Student: Our target is a lipocalin-like domain-containing protein from Flavobacterium: MKMKKILPFLMLAGVLASCSDDDDNNSNSSDSDLAGTYNLTSVMAPTAVDYNMDEVASQELMDEAICFLDSYITLNDDNTYTSEYNYVLFVSETGCDTEMGEGTWNEEDGQVTTTNMLIEPNLDNTYTINNNELVIMYENYPYPDRDENDEPVYRTGTVILTYTKE

The starting minibinder is: MSERKYEIVEVAKLLADEEDLEGYNYVAVLKSDKGFPLFIFVEPNADGDITVKSEGEDVSDIIPEDEWEELKEEIKERIKELEAQ

Backbone model:
């Protein structure tokens, strides 16, 4: 079982240690250091696809589908969050669909967990903090490709989303 | 509530590369009014039923059984439509 593949260069120790005032001059501002808007900047698929049919295959799905543009996560100082995730959905009018998130967030052990309270039951997502990035890995994630007739199909695999603080 | 919570938004072909999804040729996308989309991997059986798999939560833990039986029939119909294209 290989379900918990997080980026191999996880920066493990920094944030939680600073909460205890051990050797970090900025420990008092831990939540304010993380607060802000993070824009989706990368959706890495495990194989290269040519979904937009420009004859250039890419593992970076943001190069293959415009749907992902303007996706974001905003972490507020009061531990609330909002998010918008735009993704490919073949039968929608635009070929894209949107999921909104709203709820709370917290930080523990170098990870940010959002709790989406618009979903019943509430849905948690846990991101690895990497400098000014929030990174999440989904396994068996459906991502778009084309079959031999250029008809849309899904493939599945480990997909890594990176949100970068603006 | 006993209202139906999920609707089938899409049924599409799947080209899975993972060994644990080998033999699944379709994906069904379901949404609820409170809904994150649920992607269910699907294969129709020779006996007229379907075999399903979802990532994470089992479908039986998410969707009430009577609603799921109705959704399965709709998924079968959508697959037949895809195969007729």
């Amino acid at each position: 079982m290989k379900m918990k593949k997080i980026l191999p260069f996880l920066m493990l120790a920094g944030v939680l240690a600073s909460c205890s005032d051990d050797d970090d001059n900025n420990s008092n501002s831990s939540d304010s250091d993380l607060a802000g808007t993070y824009n989706l900047t990368s959706v890495m698929a495990p194989t290269a696809v040519d979904y937009n049919m420009d004859e250039v295959a890419s593992q970076e799905l943001m190069d293959e589908a415009i749907c992902f543009l303007d996706s974001y996560i905003t972490l507020n100082d009061d531990n609330t969050y909002t998010s918008e995730y735009n993704y490919v959905l073949f039968v929608s009018e635009t070929g894209c669909d949107t999921e909104m998130g709203e709820g709370t967030w917290n930080e523990e052990d170098g990870q940010v967990t959002t709790t989406n309270m618009l979903i019943e039951p509430n849905l948690d997502n846990t991101y690895t903090i990497n400098n000014n990035e929030l990174v999440i890995m989904y396994e068996n994630y459906p991502y778009p490709d084309r079959d031999e007739n250029d008809e849309p199909v899904y493939r599945t695999g480990t997909v890594i989303l990176t949100y970068t603080k603006e | 509530m006993s209202e139906r919570k999920y609707e089938i938004v899409e049924v599409a072909k799947l080209l899975a590369d993972e060994e644990d999804l080998e033999g699944y040729n379709y994906v069904a996308v379901l949404k609820s009014d409170k809904g994150f989309p649920l992607f269910i991997f699907v294969e129709p059986n020779a006996d007229g039923d379907i075999t399903v798999k979802s990532e994470g939560e089992d479908v039986s833990d998410i969707i009430p059984e009577d609603e799921w039986e109705e959704l399965k029939e709709e998924i079968k119909e959508r697959i037949k439509e895809l195969e007729a294209q």

Where do they meet?

Tutor: The binder's first strand and following loop run along target residues V153 to G157, with E10 reaching the target's L89–V91 loop. Its third strand lies across the target's Y87, E99, I119 and P142. All structures and binding effects here are computed, not measured.

Student: The starting design is our template, and mutations are always the binder's. What does D17Q do?

Tutor: Predicted affinity is about unchanged. Loop residue D17 forms a salt bridge with target R155, whereas neutral glutamine only grazes that area. The charge pair seems dispensable.

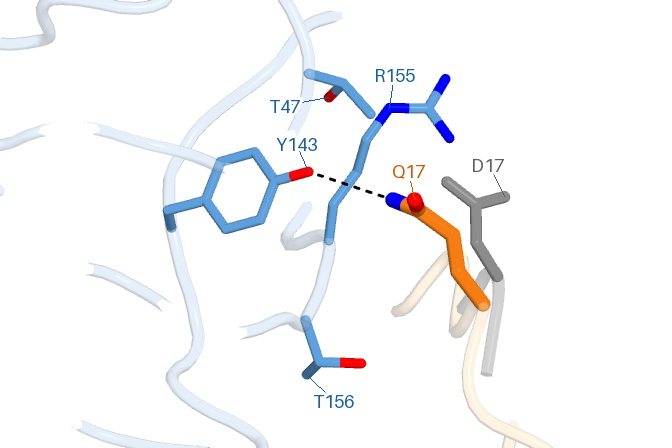
D17Q beside target T47, Y143, R155 and T156, with the old side chain gray, the new one orange and target residues blue. The close-ups each come from a single predicted structure, whose polar contacts are dashed; the discussion ignores those that don't recur across predictions.

Student: And L15F/G35I/F41I/E55S?

Tutor: This candidate ranks far worse. F15 adds contact with target D147, and I41 still meets T156, but S55 gives up the hydrogen bond to N140. The binder shifts, and its E18 and D20 lose side-chain bonds to T156 and N140. No single mutation can be blamed.

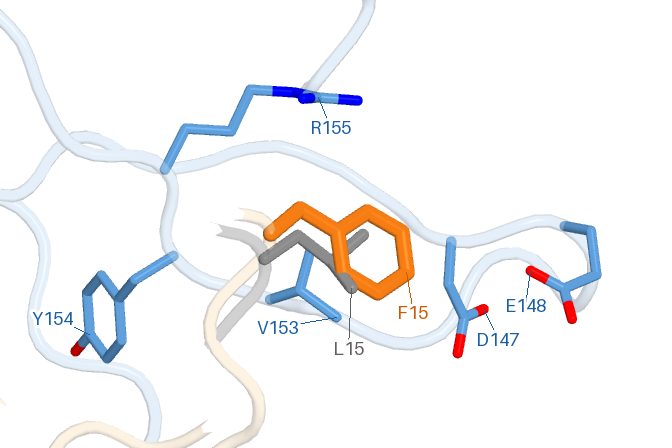
L15F with target D147, E148 and V153–R155.

Student: What about L15I, in that same loop?

Tutor: It ranks about level with the template. Despite a shift, isoleucine still rests against target V153 and R155 and keeps the backbone hydrogen bond to Y154, which needs no particular side chain.

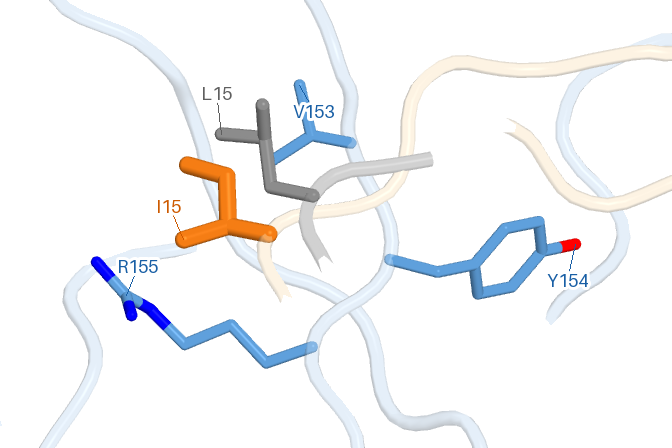
L15I with target V153, Y154 and R155.

Student: How does E10D/L14A/V27L/V29L fare?

Tutor: Predicted affinity decreases sharply. E10 hydrogen-bonds to target Y154 and the backbone of F90 and V91; the shorter aspartate merely touches V91. A14 gives up most of leucine's packing against Y154 and R155, while the new second-strand leucines stay in contact. Either loss could matter.

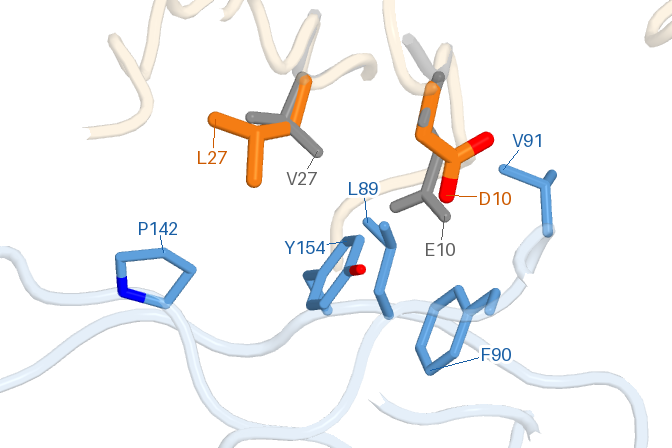
E10D and V27L with target L89–V91, P142 and Y154.

Student: And L14I by itself?

Tutor: It is expected to be a much weaker binder. Isoleucine leaves target Y154 and R155 for T156, and the binder moves, pulling its A12 off F90 and K13 off V153. Greasiness alone is apparently insufficient: leucine's shape seems to matter.

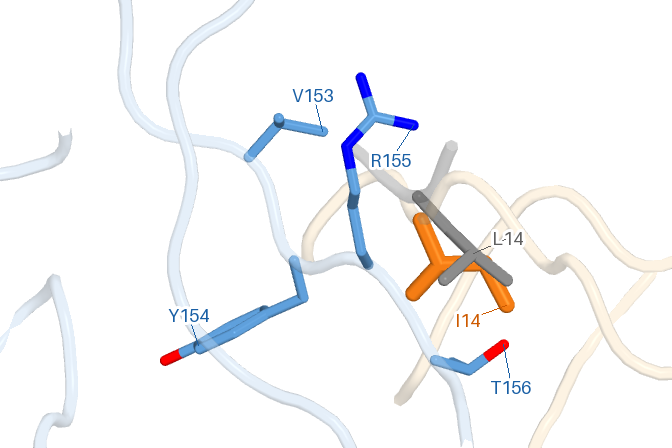
L14I with target V153–T156.

Student: What happens with V9I/L15I/F39P/F41H?

Tutor: Predicted affinity is lower. I9 and I15 keep their contacts, and H41 hydrogen-bonds to target T156, but P39 loses Y154, and binder E18 lets go of T156 and G157. L15I was harmless alone, so I suspect the others, especially proline, which lacks the backbone NH used in strand pairing.

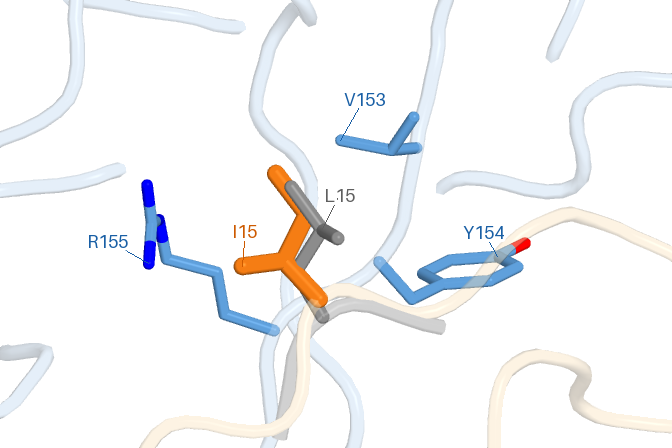
L15I with target V153, Y154 and R155.

Student: What about E10V?

Tutor: It is much less likely to bind, by the model. Valine only brushes target L89 and F90 and cannot make glutamate's hydrogen bonds. This single change suggests that E10 is an anchor.

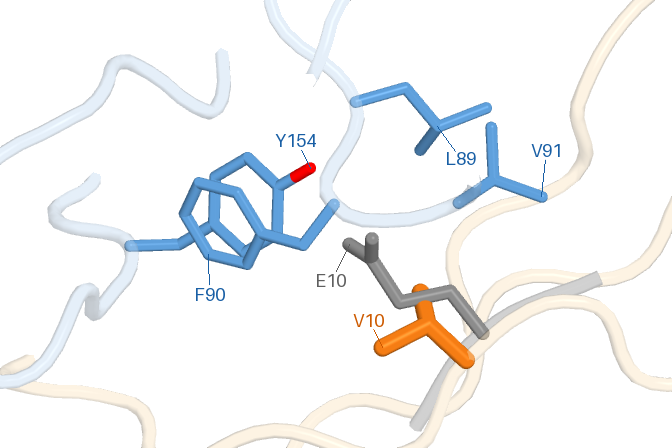
E10V with target L89–V91 and Y154.

Student: And V9F/L14E/K34I/E55V?

Tutor: It ranks far worse. The model cannot place it reliably, so its contacts are unknown. The mutations put a charge where L14 meets target Y154 and remove the groups that bond to E120 and N140, but their effects cannot be separated.

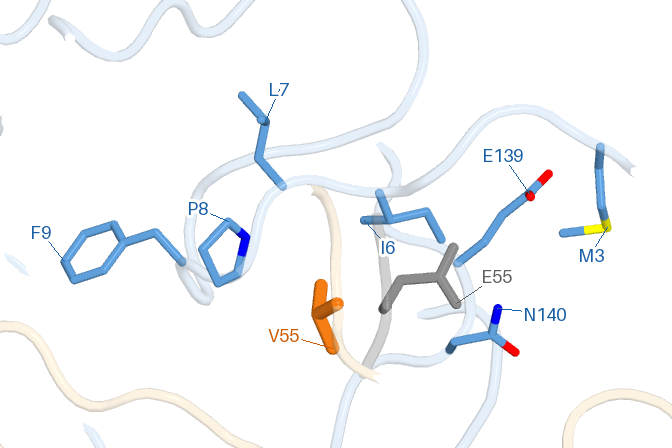
E55V with target M3, I6–F9, E139 and N140.

Student: How about E10F/L14I/E18Q/F36I?

Tutor: Predicted affinity is far lower, and the binding geometry is uncertain. Phenylalanine cannot supply E10's hydrogen bonds, and L14I was costly alone, so both are plausible causes.

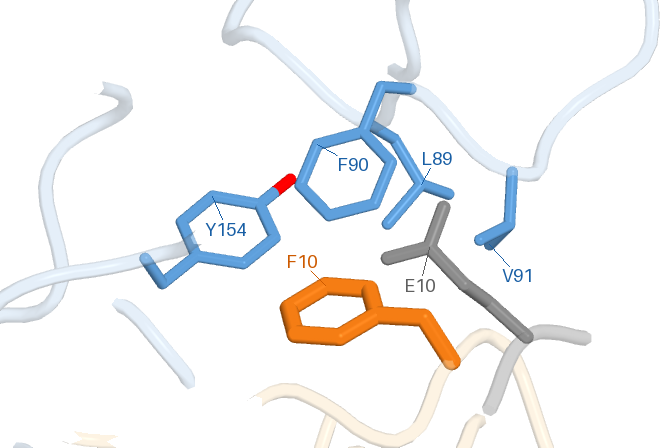
E10F with target L89–V91 and Y154.

Student: What does L15F do alone?

Tutor: Predicted affinity holds roughly steady. The ring keeps leucine's contacts and adds target D147, to no evident benefit. The earlier drop therefore probably involved its companion mutations.

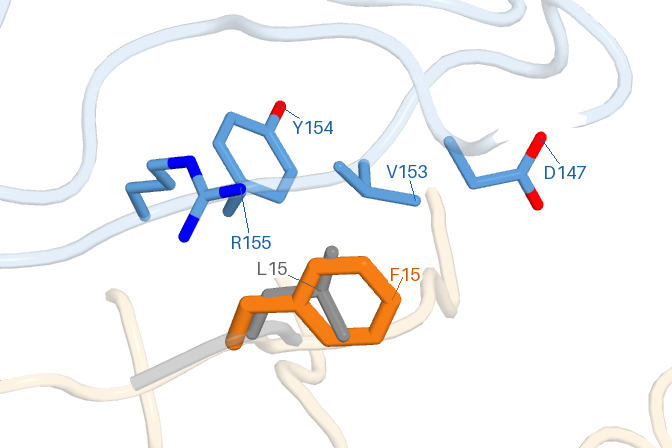
L15F with target D147 and V153–R155.

Student: And A12E, in the first strand?

Tutor: Predicted affinity decreases greatly. Like alanine, glutamate lies against target F90 and Y154, so the contacts offer little explanation. Crowding a charged group between aromatic rings may be costly.

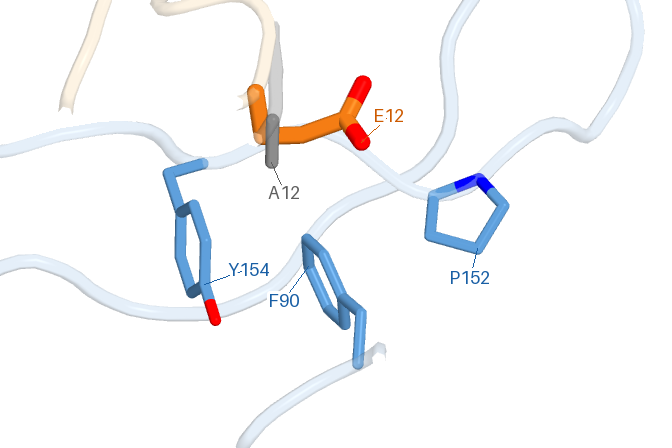
A12E with target F90, P152 and Y154.

Student: What of E10W/E18S/F36L/E55S?

Tutor: This is expected to be a far weaker binder, with no dependable placement. Tryptophan removes the carboxylate that engages the target's F90–V91 backbone, consistent with the other E10 replacements, though the remaining mutations may contribute.

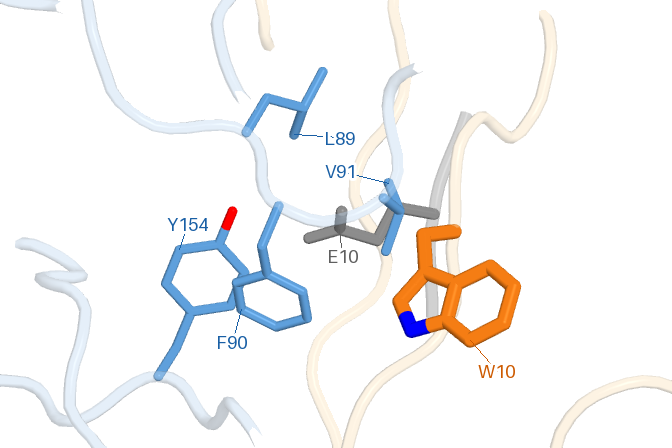
E10W with target L89–V91 and Y154.

Student: And A16T/E18D/L21A/F39L?

Tutor: It ranks much worse. T16 gains hydrogen bonds to target T156, but D18 no longer reaches G157, A21 loses N140, L39 loses Y154, and the binder shifts. The new bonds apparently cannot make up for the shortened side chains.

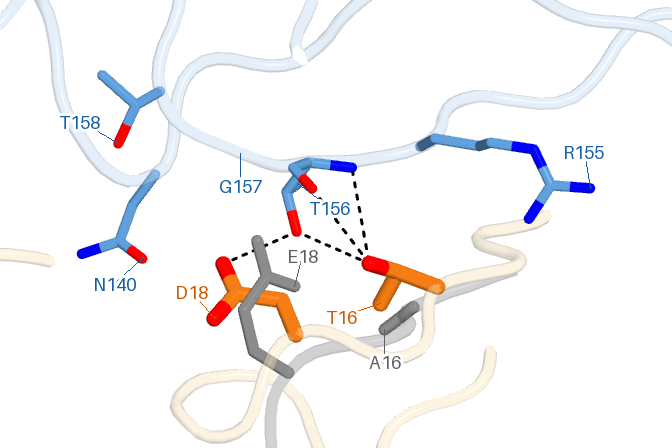
E18D and A16T with target N140 and R155–T158.

Student: What does P37I do, in the third strand?

Tutor: Predicted affinity increases. Isoleucine keeps proline's contacts with target Y87 and E99, and its backbone, which now has an NH, hydrogen-bonds to E99. The binder resettles: its G35 pairs with the backbone of target M100 and its K31 bonds to that of T98, while K34 leaves E120 and F39 leaves Y154. Better strand pairing probably explains the gain. This becomes the template.

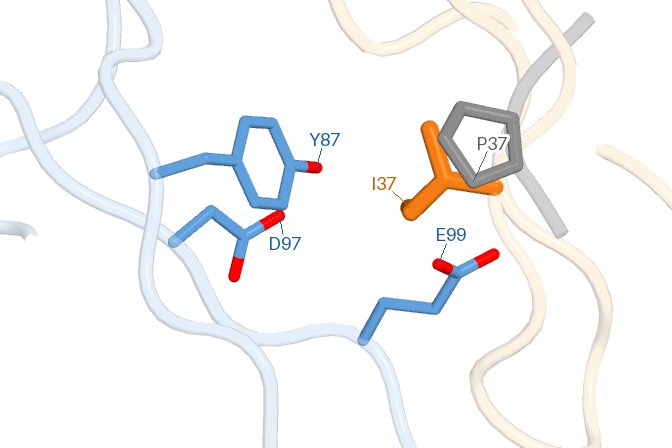
P37I with target Y87, D97 and E99.

Student: On that template, what about F36K/F41N/D58N/K76E?

Tutor: It is far less likely to bind, by the model. K36 keeps target I119 but loses E99 and L123. N41 trades contact with P142 for hydrogen bonds to N140 and T156, while N58 and E76 make no lasting contact. The binder shifts, and its E10 loses the bonds to F90 and V91. Removing the aromatic rings is the likeliest cause.

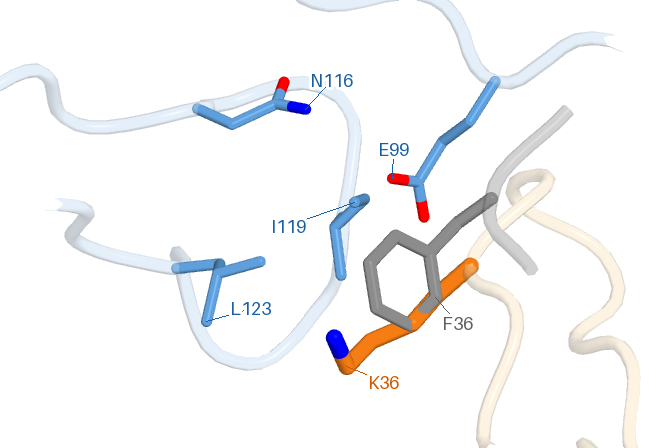
F36K with target E99, N116, I119 and L123.

Student: And S54A/E55Q/E57I/I62V?

Tutor: This is expected to be a stronger binder. In the fourth strand, Q55 exchanges a hydrogen bond with target N140 for one to the E139 backbone and leans against Y141. A neutral amide may suit that acidic neighbourhood. V62 meets target I119, I57 skims I119 and L123, and A54 makes no steady contact. Binder D17 and E18 also gain contacts with R155 and N140, respectively. No mutation is isolated, and all are carried into the new template.

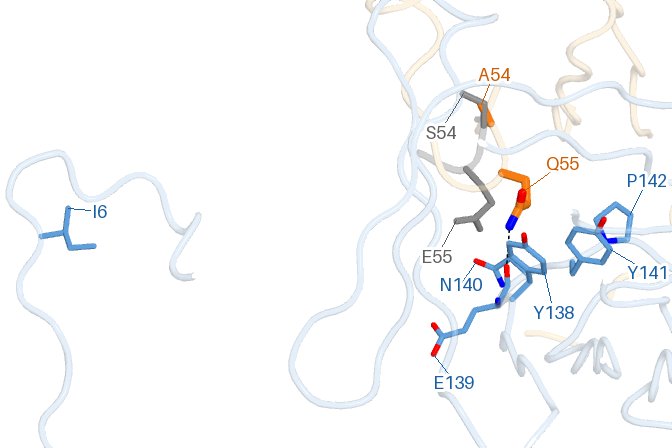
E55Q and S54A with target I6 and Y138–P142.

Student: What about K34R?

Tutor: Predicted affinity is essentially the same. Either positively charged side chain lies against target L118 from this loop, so the template keeps lysine.

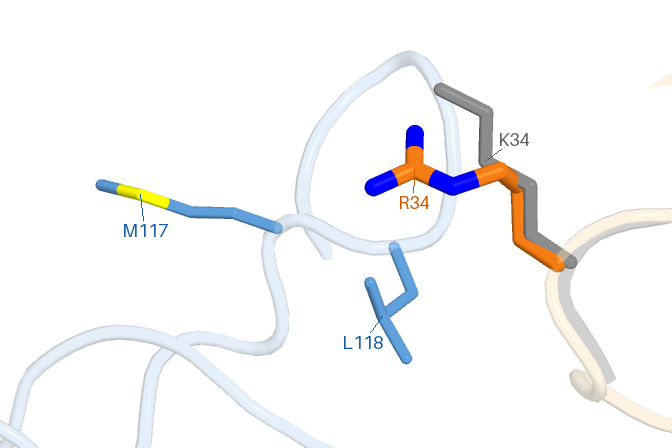
K34R with target M117 and L118.

Student: Which design comes out best?

Tutor: The one carrying P37I/S54A/E55Q/E57I/I62V. It ranks far better than the start, and its interface is confidently predicted.

Its sequence is: MSERKYEIVEVAKLLADEEDLEGYNYVAVLKSDKGFILFIFVEPNADGDITVKAQGIDVSDVIPEDEWEELKEEIKERIKELEAQ

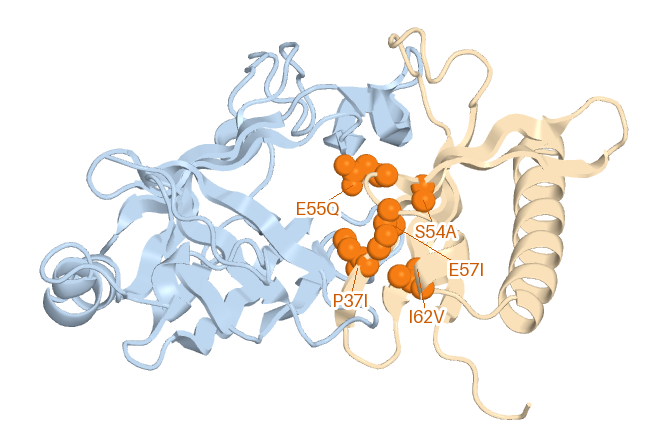
The final complex, with the target pale blue, the binder pale orange and side chains that differ from the start as orange spheres.

Student: So what does this target want from a binder?

Tutor: The predictions favor glutamate at binder position 10, bonding to the target's F90–V91 backbone and Y154, with small alanine at 12 and leucine at 14 flanking that tyrosine. At 37 they favor isoleucine, a hydrophobic residue that lets the strand pair along target E99 and M100.

With less certainty, since these changed only in groups, they favor phenylalanines at binder positions 36, 39 and 41 over target I119, L123 and P142, glutamate at 18 near T156, glutamine at 55, and hydrophobic residues at 57 and 62 facing I119. Positions 15, 17 and 34 tolerate the substitutions tried.

They argue against shortening E10 or making it hydrophobic, putting glutamate at 12 or isoleucine at 14, and leaving proline in the third strand.